# Shaping a nanobody against UPF0235 protein B7Y25_06790

The target is the UPF0235 protein B7Y25_06790 from Pseudomonadota, and the sequence used may cover just one domain of it.

Target sequence: MTASFSSLFKKTTKGVTLRLKVSPRSRVSKITAIQDDEAPSTLDLFQEKILKVSLKEPPEKGRANAALLKLLSRTWKIPKTDLHLLTGETSSLKVLLIKGDPEDLQKTLEKWLAETSL

The binder is a nanobody, a single antibody domain of 117 residues with the binding loops CDR1, CDR2 and CDR3.

Starting binder sequence: QVQLQESGGGLVQAGGSLRLSCAASGSDDLIDLAGWYRQAPGKQRELVAVINQGGTNYADSVKGRFTISRDNAKNTVYLQMDSLRPEDTAVYYCNARLELNLFHRYWGQGTQVTVSS

Here is the predicted structure of the unmutated complex.
């Protein structure tokens, strides 16, 4: 496992959030990397990561966003109706909320992290 | 509409204590990550203390004297400053990120701390 749950995901009262960087109009639709964030602080508590996703779909008319939610729903086996873009609807930098019990979600997402080759 | 309001600054004699508060308002969103910075006249702003869900860290110059903490019910971060020294004199600024807006950081307007010898 190259990343811990807490480096990529944050538990909240409503579920789990994470940051995404999305590249539309790509050759393939997939999760491409778990990338280190820039480290701005000398007291570096914040070795946080961002999930990079490429999508074939163009960004117009919400097509890339719809494809994003479909991909992530399939990847994590979480209903698409539990996936919500909180910010970044029109930006490559997005915040996603995964609604549900944070402890149950942590178990699901830790299993995915352990199995993924990212 | 999100605002950070610092309070608790003032004049204190060396060896004394102050507690700074930084309250987030204008949203139901909770503080995810917060820090205290300070800037003395003629000097660069420096990070003093940080807190997130997993822990805290401090600049070497304040370790053992300052304690950062949080109260989620009040959506507030505190800096307890003990054993104050004249060199702690500065404007103290709160910086915070909220849980539902992870790409944006807010700054407070600052509160003056003056430590007399």
């Amino acid at each position: 496992m190259t990343a811990s749950f807490s480096s990529l995901f944050k538990k909240t009262t409503k579920g789990v959030t994470l940051r995404l960087k999305v590249s539309p109009r790509s050759r393939v639709s997939k999760i491409t990397a778990i990338q280190d964030d820039e480290a701005p602080s000398t007291l570096d508590l914040f070795q946080e990561k961002i999930l990079k996703v490429s999508l074939k779909e163009p960004p117009e008319k919400g097509r890339a966003n719809a494809a994003l939610l479909k991909l992530l729903s399939r990847t994590w086996k979480i209903p698409k109706t539990d996936l919500h873009l909180l910010t970044g609807e029109t930006s490559s930098l997005k915040v996603l909320l995964i609604k549900g019990d944070p402890e149950d979600l942590q178990k699901t997402l830790e299993k995915w992290l352990a199995e993924t080759s990212l | 509409q999100v605002q950070l309001q610092e309070s608790g600054g003032g004049l204190v004699q060396a060896g004394g204590s102050l507690r700074l508060s930084c309250a987030a308002s204008g949203s139901d969103d909770l503080i995810d990550l917060a820090g205290w910075y300070r800037q003395a006249p003629g000097k660069q702003r420096e990070l003093v203390a940080v807190i997130n869900q997993g822990g805290t860290n401090y600049a070497d110059s304040v370790k053992g004297r300052f304690t950062i903490s949080r109260d989620n019910a009040k959506n507030t971060v505190y800096l307890q400053m003990d054993s104050l020294r004249p060199e702690d004199t500065a404007v103290y600024y709160c910086n915070a990120r909220l849980e539902l807006n992870l790409f944006h950081r807010y700054w407070g307007q600052g509160t003056q701390v003056t430590v007399s010898s």

The site on the target includes helical Ser6, a loop from Lys10 to Lys14, and another loop stretching from Pro40 to Glu48. Beside them lie strand residues such as Thr17, Arg19, Ile50, Leu86 and Leu93 to Val95. Numbering is sequential along each chain and follows no antibody scheme.

Every structure and every effect on binding described here comes from computation, with nothing measured. Each variant introduces mutations into the binder and is compared with the template, the best design up to that point.

## 1. Positions 57 and 102

What does p.Asn57Asp + p.Leu102Phe do to the starting design?

Predicted affinity falls sharply. In the template, CDR2's Asn57 rests against target Leu45, and CDR3's Leu102 against target Arg19 and Val95. The variant cannot be placed reliably on the target, so there are no new contacts to show whether the added charge or the larger ring is responsible.

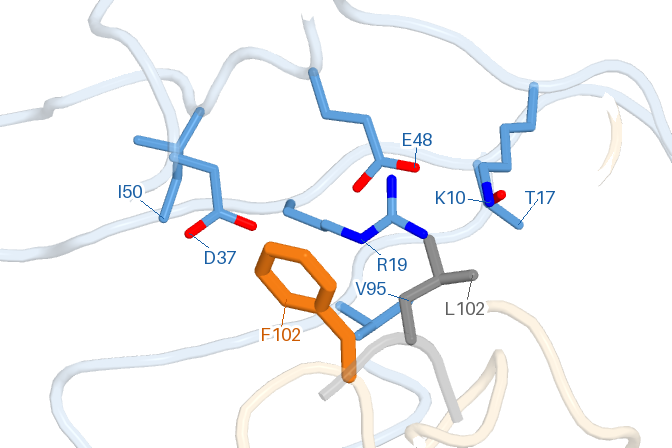
The p.Leu102Phe mutation, with the old side chain in gray, the new one in orange, and target residues including Arg19, Ile50 and Val95 in blue. Dashes in these pictures mark polar contacts in a single prediction; the description keeps to bonds found in a majority of the models.

## 2. Position 100

How does p.Leu100Tyr fare in CDR3?

The modelled interface improves greatly, and this becomes the template. Leucine reached only target Leu86. Tyrosine keeps that contact, spreads across target Thr12, Lys14 and Thr17, and hydrogen-bonds to Thr12 and the Lys14 backbone. A broad ring appears to suit this spot, where it can bridge loop and strands.

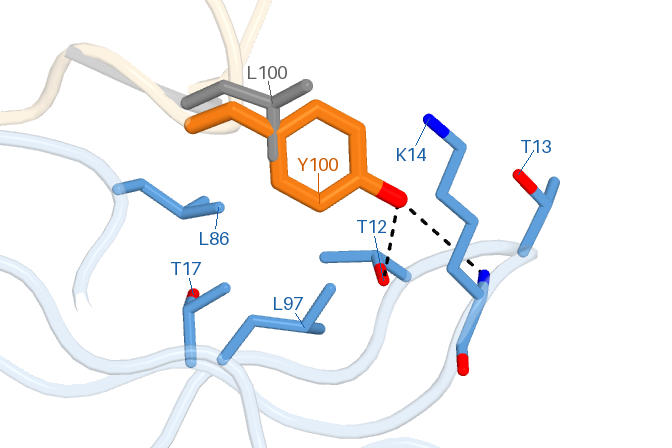
The p.Leu100Tyr mutation among target Thr12, Lys14, Thr17 and Leu86.

## 3. Positions 57, 100 and 102

What follows from p.Asn57Lys + p.Tyr100Phe + p.Leu102Ser?

The modelled interface deteriorates badly. Lys57 adds contact with target Phe46 and a hydrogen bond to the target's Leu45 backbone. Phe100 keeps the ring's packing but loses its hydrogen bonds, while the small, polar Ser102 retains target Arg19 and lets go of Val95. Losing that hydrophobic contact may be costly, though the mutations cannot be judged separately here.

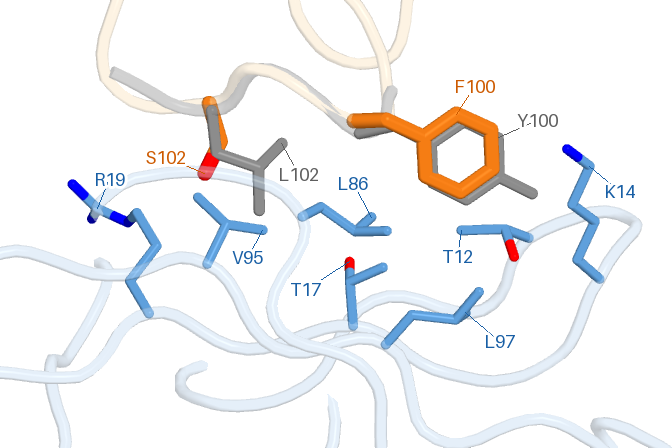
The p.Tyr100Phe and p.Leu102Ser mutations near target Thr12, Lys14, Arg19 and Val95.

## 4. Positions 54 and 57

What happens with p.Gly54Asp + p.Asn57Lys in CDR2?

Predicted affinity rises, and both mutations are carried forward. Gly54 had no stable contact, whereas aspartate hydrogen-bonds to target Ser6. Lysine's long carbon chain lies along target Leu45 and Phe46, where asparagine met only Leu45. Binder Arg105 also gains a hydrogen bond to target Ser41 and a salt bridge to Asp44. The credit belongs to the pair.

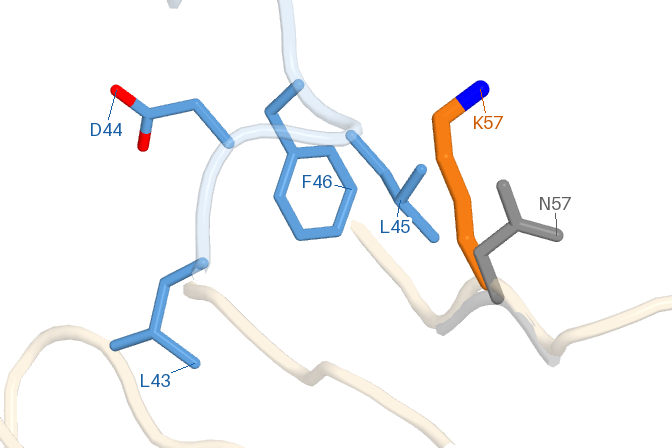
The p.Asn57Lys mutation beside target Leu43, Asp44, Leu45 and Phe46.

## 5. Positions 52 and 55

How does the complex respond to p.Asn52Asp + p.Gly55Glu?

Predicted affinity falls. Asp52 leaves target Phe46 for Phe5 and a salt bridge with Lys10. Glu55 also meets target Phe5, whereas glycine just grazed Phe46. The nanobody shifts, losing its hydrogen bond to target Ser6 and the packing of its Val50 and Lys57 on target Leu45. The new contacts seem a poor exchange for the old.

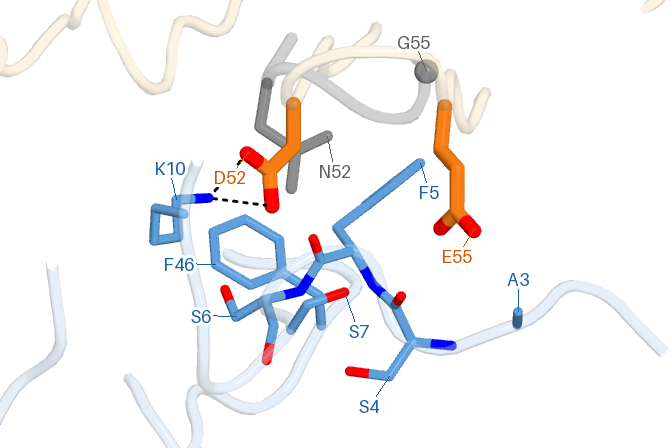
The p.Asn52Asp and p.Gly55Glu mutations near target Phe5, Ser6, Lys10 and Phe46.

## 6. Positions 32, 33 and 34

What comes of p.Asp32Glu + p.Leu33Asp + p.Ala34Ser in CDR1?

The modelled interface improves, giving a new template. Glu32 lies against target Lys10, free of Asp32's unfavorable closeness to target Glu48. Asp33, however, now sits near that same negative charge, and keeps target Leu43 while losing Phe46. Ser34, like alanine, only brushes Leu43.

Elsewhere, framework Tyr37 gains a hydrogen bond to target Asp44 and binder Lys57 one to the target's Leu45 backbone, while binder Arg105 loses its salt bridge. These mixed changes single out no mutation as the cause.

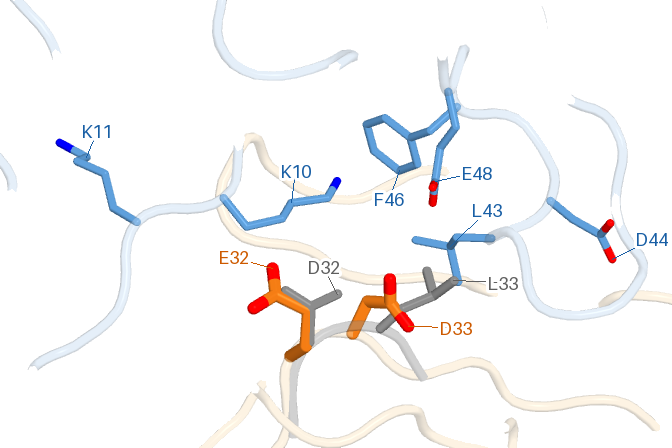
The p.Leu33Asp and p.Asp32Glu mutations near target Lys10, Leu43, Phe46 and Glu48.

## 7. Position 100

What is the effect of p.Tyr100Phe alone?

Predicted affinity holds about level, and the template keeps tyrosine. Phenylalanine gives up the hydrogen bond to target Thr12 but still covers Thr12, Lys14, Thr17 and Leu86. The ring therefore seems to matter more than the hydroxyl. This also points suspicion in variant 3 toward Ser102, although that mutation is not isolated.

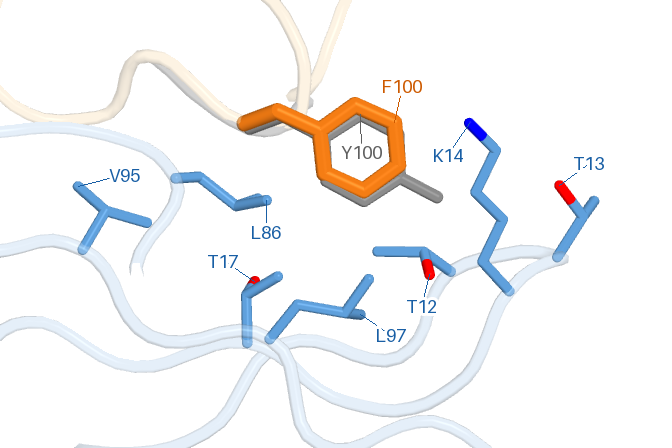
The p.Tyr100Phe mutation among target Thr12, Lys14, Thr17 and Leu86.

## 8. Position 55

Where does p.Gly55Phe lead?

The modelled interface deteriorates. The new ring packs against target Phe46, which glycine hardly reached, but binder Asp33, Tyr37 and Leu47 lose contacts with target Leu43, Asp44 and Leu45, respectively. A new salt bridge from binder Glu32 to target Lys10 does not make up the difference. A side chain here may disturb how the target loop is seated.

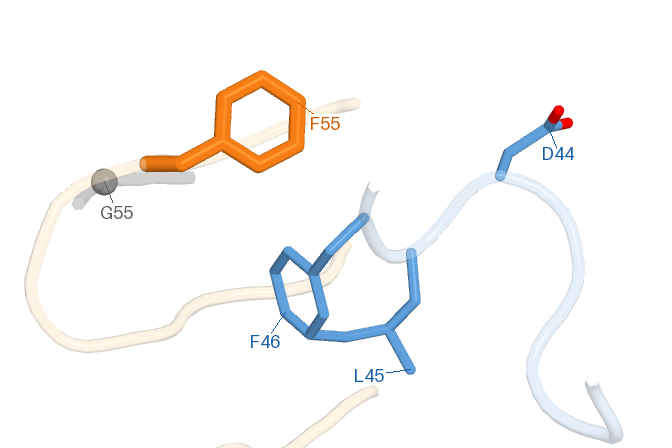
The p.Gly55Phe mutation beside target Asp44, Leu45 and Phe46.

## 9. Position 34

What does p.Ser34His change?

Predicted affinity falls steeply. Serine only skimmed target Leu43, and histidine has no lasting target contact. Yet its neighbors rearrange: binder Tyr37 trades its hydrogen bond to target Asp44 for packing on Leu43, and binder Val50 leaves target Leu45. Position 34 probably has to stay small for surrounding residues to fit the loop.

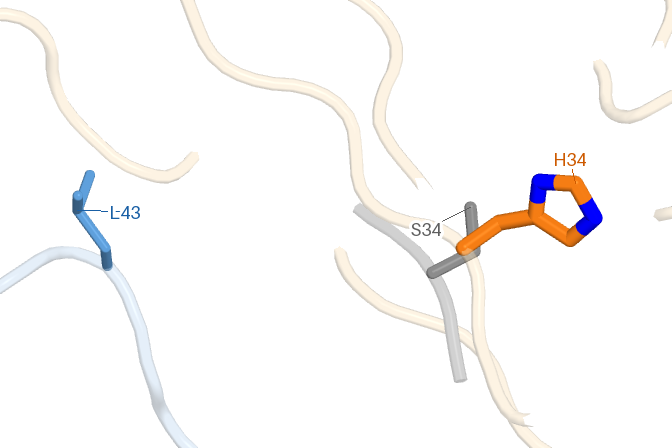
The p.Ser34His mutation with target Leu43.

## 10. Positions 32 and 100

How does p.Glu32Asp + p.Tyr100Phe compare with the template?

The modelled interface is about as good, and the template stands. Asp32 keeps the contact with target Lys10 and adds a salt bridge to it, as does binder Asp33. Phe100 again preserves the packing without the hydrogen bond. Either acid seems acceptable at 32, and the extra charge pairing brings no evident net gain.

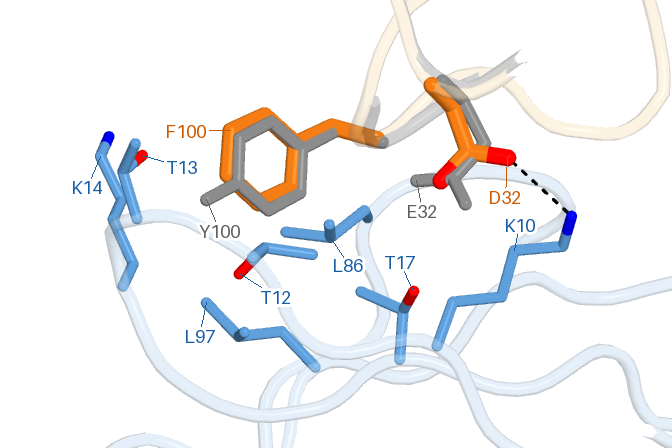
The p.Tyr100Phe and p.Glu32Asp mutations near target Lys10, Thr12, Lys14 and Leu86.

## 11. Positions 50, 57 and 100

What results from p.Val50Arg + p.Lys57Met + p.Tyr100Leu?

A large fall in predicted affinity follows. Arg50 forms a salt bridge with target Asp44 but abandons valine's hydrophobic contacts with Leu43 and Leu45. Met57 keeps target Phe46 and loses Leu45, backbone hydrogen bond included. Leu100 shrinks back to target Leu86 alone. Reversing variant 2 probably accounts for part of the loss, and uncovering the target's leucines may add to it.

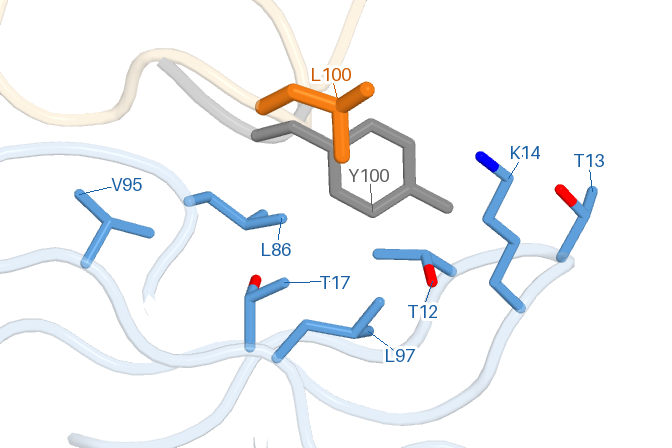
The p.Tyr100Leu mutation among target Thr12, Lys14, Thr17 and Leu86.

## 12. Positions 34 and 99

How does p.Ser34Arg + p.Glu99Asn turn out?

The modelled interface deteriorates severely. Asn99 touches target Thr12 just as glutamate did, while Arg34 finds no consistent partner. The binder moves, its Asp33 and Val50 leave target Leu43, and its Tyr37 releases target Asp44. The resemblance to variant 9 suggests bulk at 34 as the cause, without clearing Asn99.

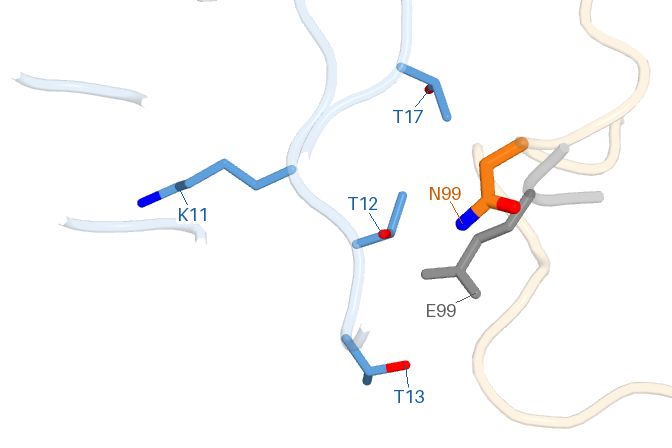
The p.Glu99Asn mutation near target Lys11, Thr12, Thr13 and Thr17.

## 13. Positions 97, 99 and 103

What does p.Arg97Gln + p.Glu99His + p.Phe103Tyr bring to CDR3?

Predicted affinity falls a long way. Gln97 hydrogen-bonds to target Arg19 and Ser41 and removes the like-charge approach to Lys10 and Arg19, but forfeits the salt bridge with Glu48. His99 keeps target Thr12 and adds a hydrogen bond to the Lys11 backbone. Tyr103 gains target Ala39 while losing Ile50 and Lys94. The new hydrogen bonds apparently cannot replace the lost charge pairing and packing.

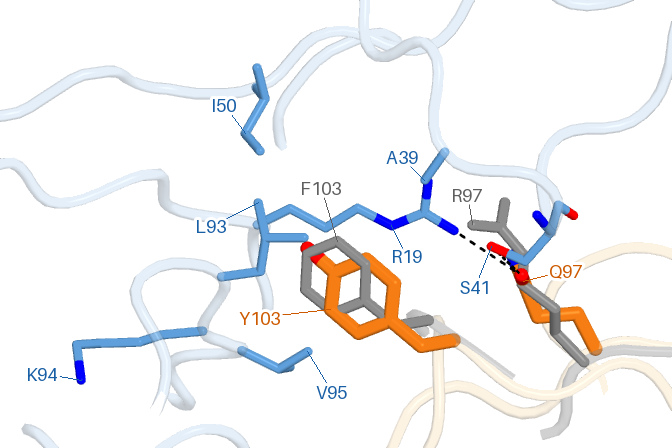
The p.Phe103Tyr and p.Arg97Gln mutations near target Arg19, Ser41, Ile50 and Val95.

## 14. Positions 33 and 105

What is the outcome of p.Asp33Tyr + p.Arg105Thr?

The modelled interface deteriorates greatly. Tyr33 adds target Phe46 to the Leu43 contact and removes a negative charge near Glu48. The short Thr105, however, loses arginine's packing on target Ser41 and Leu43 and its hydrogen bond to the Ser41 backbone. Binder Arg97 leaves Ser41 too. A loosened grip there is a plausible cause, though Tyr33 may contribute.

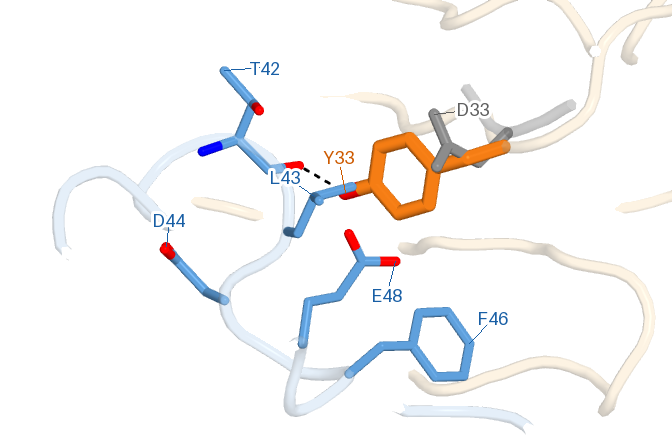
The p.Asp33Tyr mutation beside target Leu43, Phe46 and Glu48.

## 15. Positions 97 and 103

What happens under p.Arg97Thr + p.Phe103Ile?

Predicted affinity falls. Thr97 scarcely reaches target Ser41 and cannot pair with Glu48. Ile103 keeps target Leu93 and Val95, and its backbone hydrogen-bonds to Ser41, but it misses Arg19, Ile50 and Lys94. Both replacements are smaller, so lost reach is a reasonable explanation.

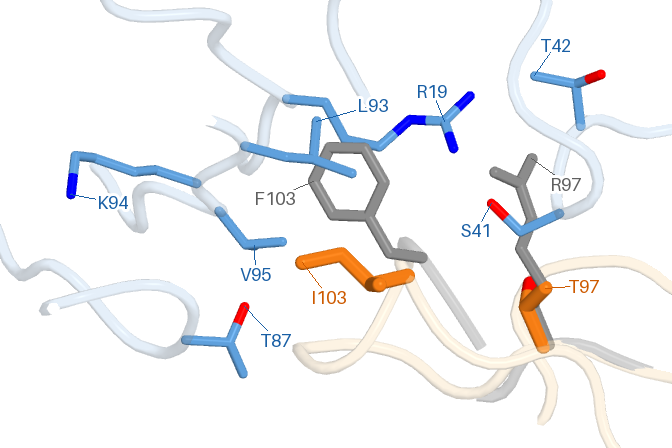
The p.Phe103Ile and p.Arg97Thr mutations near target Arg19, Ser41, Leu93 and Val95.

## 16. Positions 52 and 103

How does p.Asn52Asp + p.Phe103Asp perform?

Here the modelled interface deteriorates. Asp52 retains target Phe46 but loses Leu43. Asp103 makes a salt bridge with target Arg19 and a hydrogen bond to Thr87, at the price of all phenylalanine's packing. This partly hydrophobic patch seems to prefer a ring to a complementary charge, although Asp52 may share the blame.

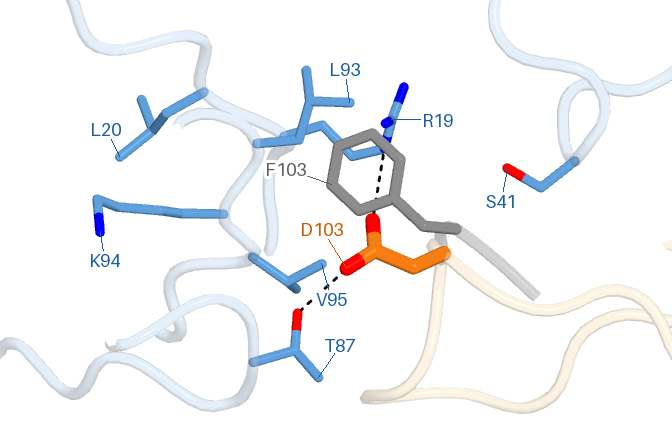
The p.Phe103Asp mutation among target Arg19, Thr87, Leu93 and Val95.

## 17. Positions 54 and 105

What difference does p.Asp54Asn + p.Arg105Gln make?

Predicted affinity falls with this pair. Asn54 stays near target Ser6 but no longer hydrogen-bonds to it, perhaps because an amide is a weaker acceptor than a carboxylate. Gln105 only brushes target Pro40, Ser41 and Leu43, lacking arginine's hydrogen bond to the Ser41 backbone. Either loss could matter.

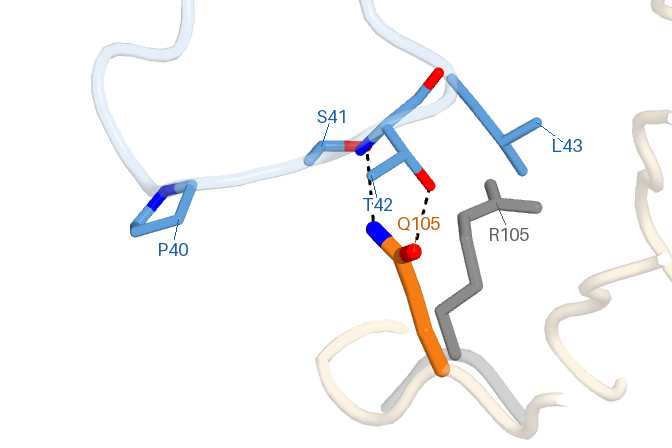
The p.Arg105Gln mutation beside target Pro40, Ser41, Thr42 and Leu43.

## 18. Positions 33, 34 and 53

What comes of p.Asp33Leu + p.Ser34Asp + p.Gln53Met?

The modelled interface deteriorates drastically, and no dependable binding arrangement emerges to explain why. In the template, binder Asp33 and Ser34 lie by target Leu43, and binder Gln53 hydrogen-bonds to the target's Lys11 backbone. Methionine is ill suited to that bond, and aspartate adds size and charge at 34. Leu33 is less suspect, since earlier templates carried it.

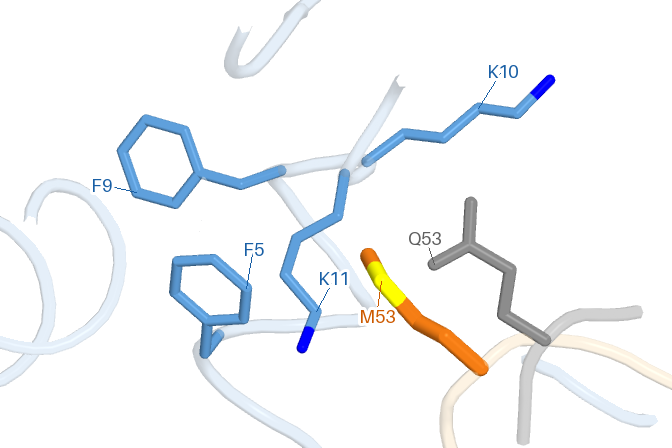
The p.Gln53Met mutation near target Phe5, Phe9, Lys10 and Lys11.

## 19. Position 51

What does p.Ile51Leu do in CDR2?

Predicted affinity is essentially unchanged, and the template keeps isoleucine. Both residues make only marginal contact with target Leu43, so exchanging these similar hydrophobic side chains probably alters little that the target encounters.

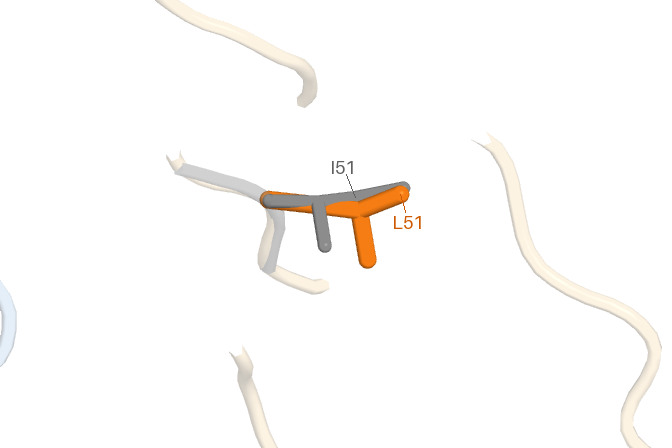
The p.Ile51Leu mutation, with no target residue near enough to be drawn.

## The resulting design

The best design overall is variant 6, which carries p.Asp32Glu + p.Leu33Asp + p.Ala34Ser + p.Gly54Asp + p.Asn57Lys + p.Leu100Tyr. Its predicted affinity is far above that of the start, and its interface is modelled with confidence.

Final binder sequence: QVQLQESGGGLVQAGGSLRLSCAASGSDDLIEDSGWYRQAPGKQRELVAVINQDGTKYADSVKGRFTISRDNAKNTVYLQMDSLRPEDTAVYYCNARLEYNLFHRYWGQGTQVTVSS

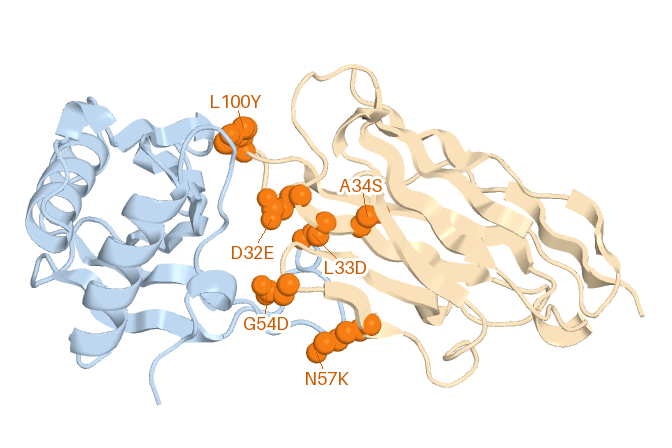
The whole final complex, with the target in pale blue, the binder in pale orange and the side chains that differ from the start as orange spheres.

## What this target wants from a binder

The predictions most clearly favor an aromatic ring at binder position 100, spanning target Thr12, Lys14, Thr17 and Leu86, with tyrosine and phenylalanine about equal. They also support hydrophobic Leu102 and Phe103 on the strands around target Val95, and long, basic Arg97 and Arg105 at target Ser41, with Arg97 also pairing with Glu48. These latter preferences rest on combined mutations and are less certain.

Along the target's Leu43 to Phe46 stretch, the favored design offers packing from Leu47, Val50, Asn52 and Lys57, plus hydrogen bonds from Tyr37 and Lys57. Its Gln53 and Asp54 hydrogen-bond to the target's Lys11 backbone and Ser6, respectively, and either acid at binder position 32 suits target Lys10.

The models argue against enlarging binder position 34 beyond serine or replacing Gly55 with a large residue. They also discourage trading broad packing for a salt bridge, as at binder positions 50 and 103. A new contact is best judged together with whatever it displaces elsewhere in the interface.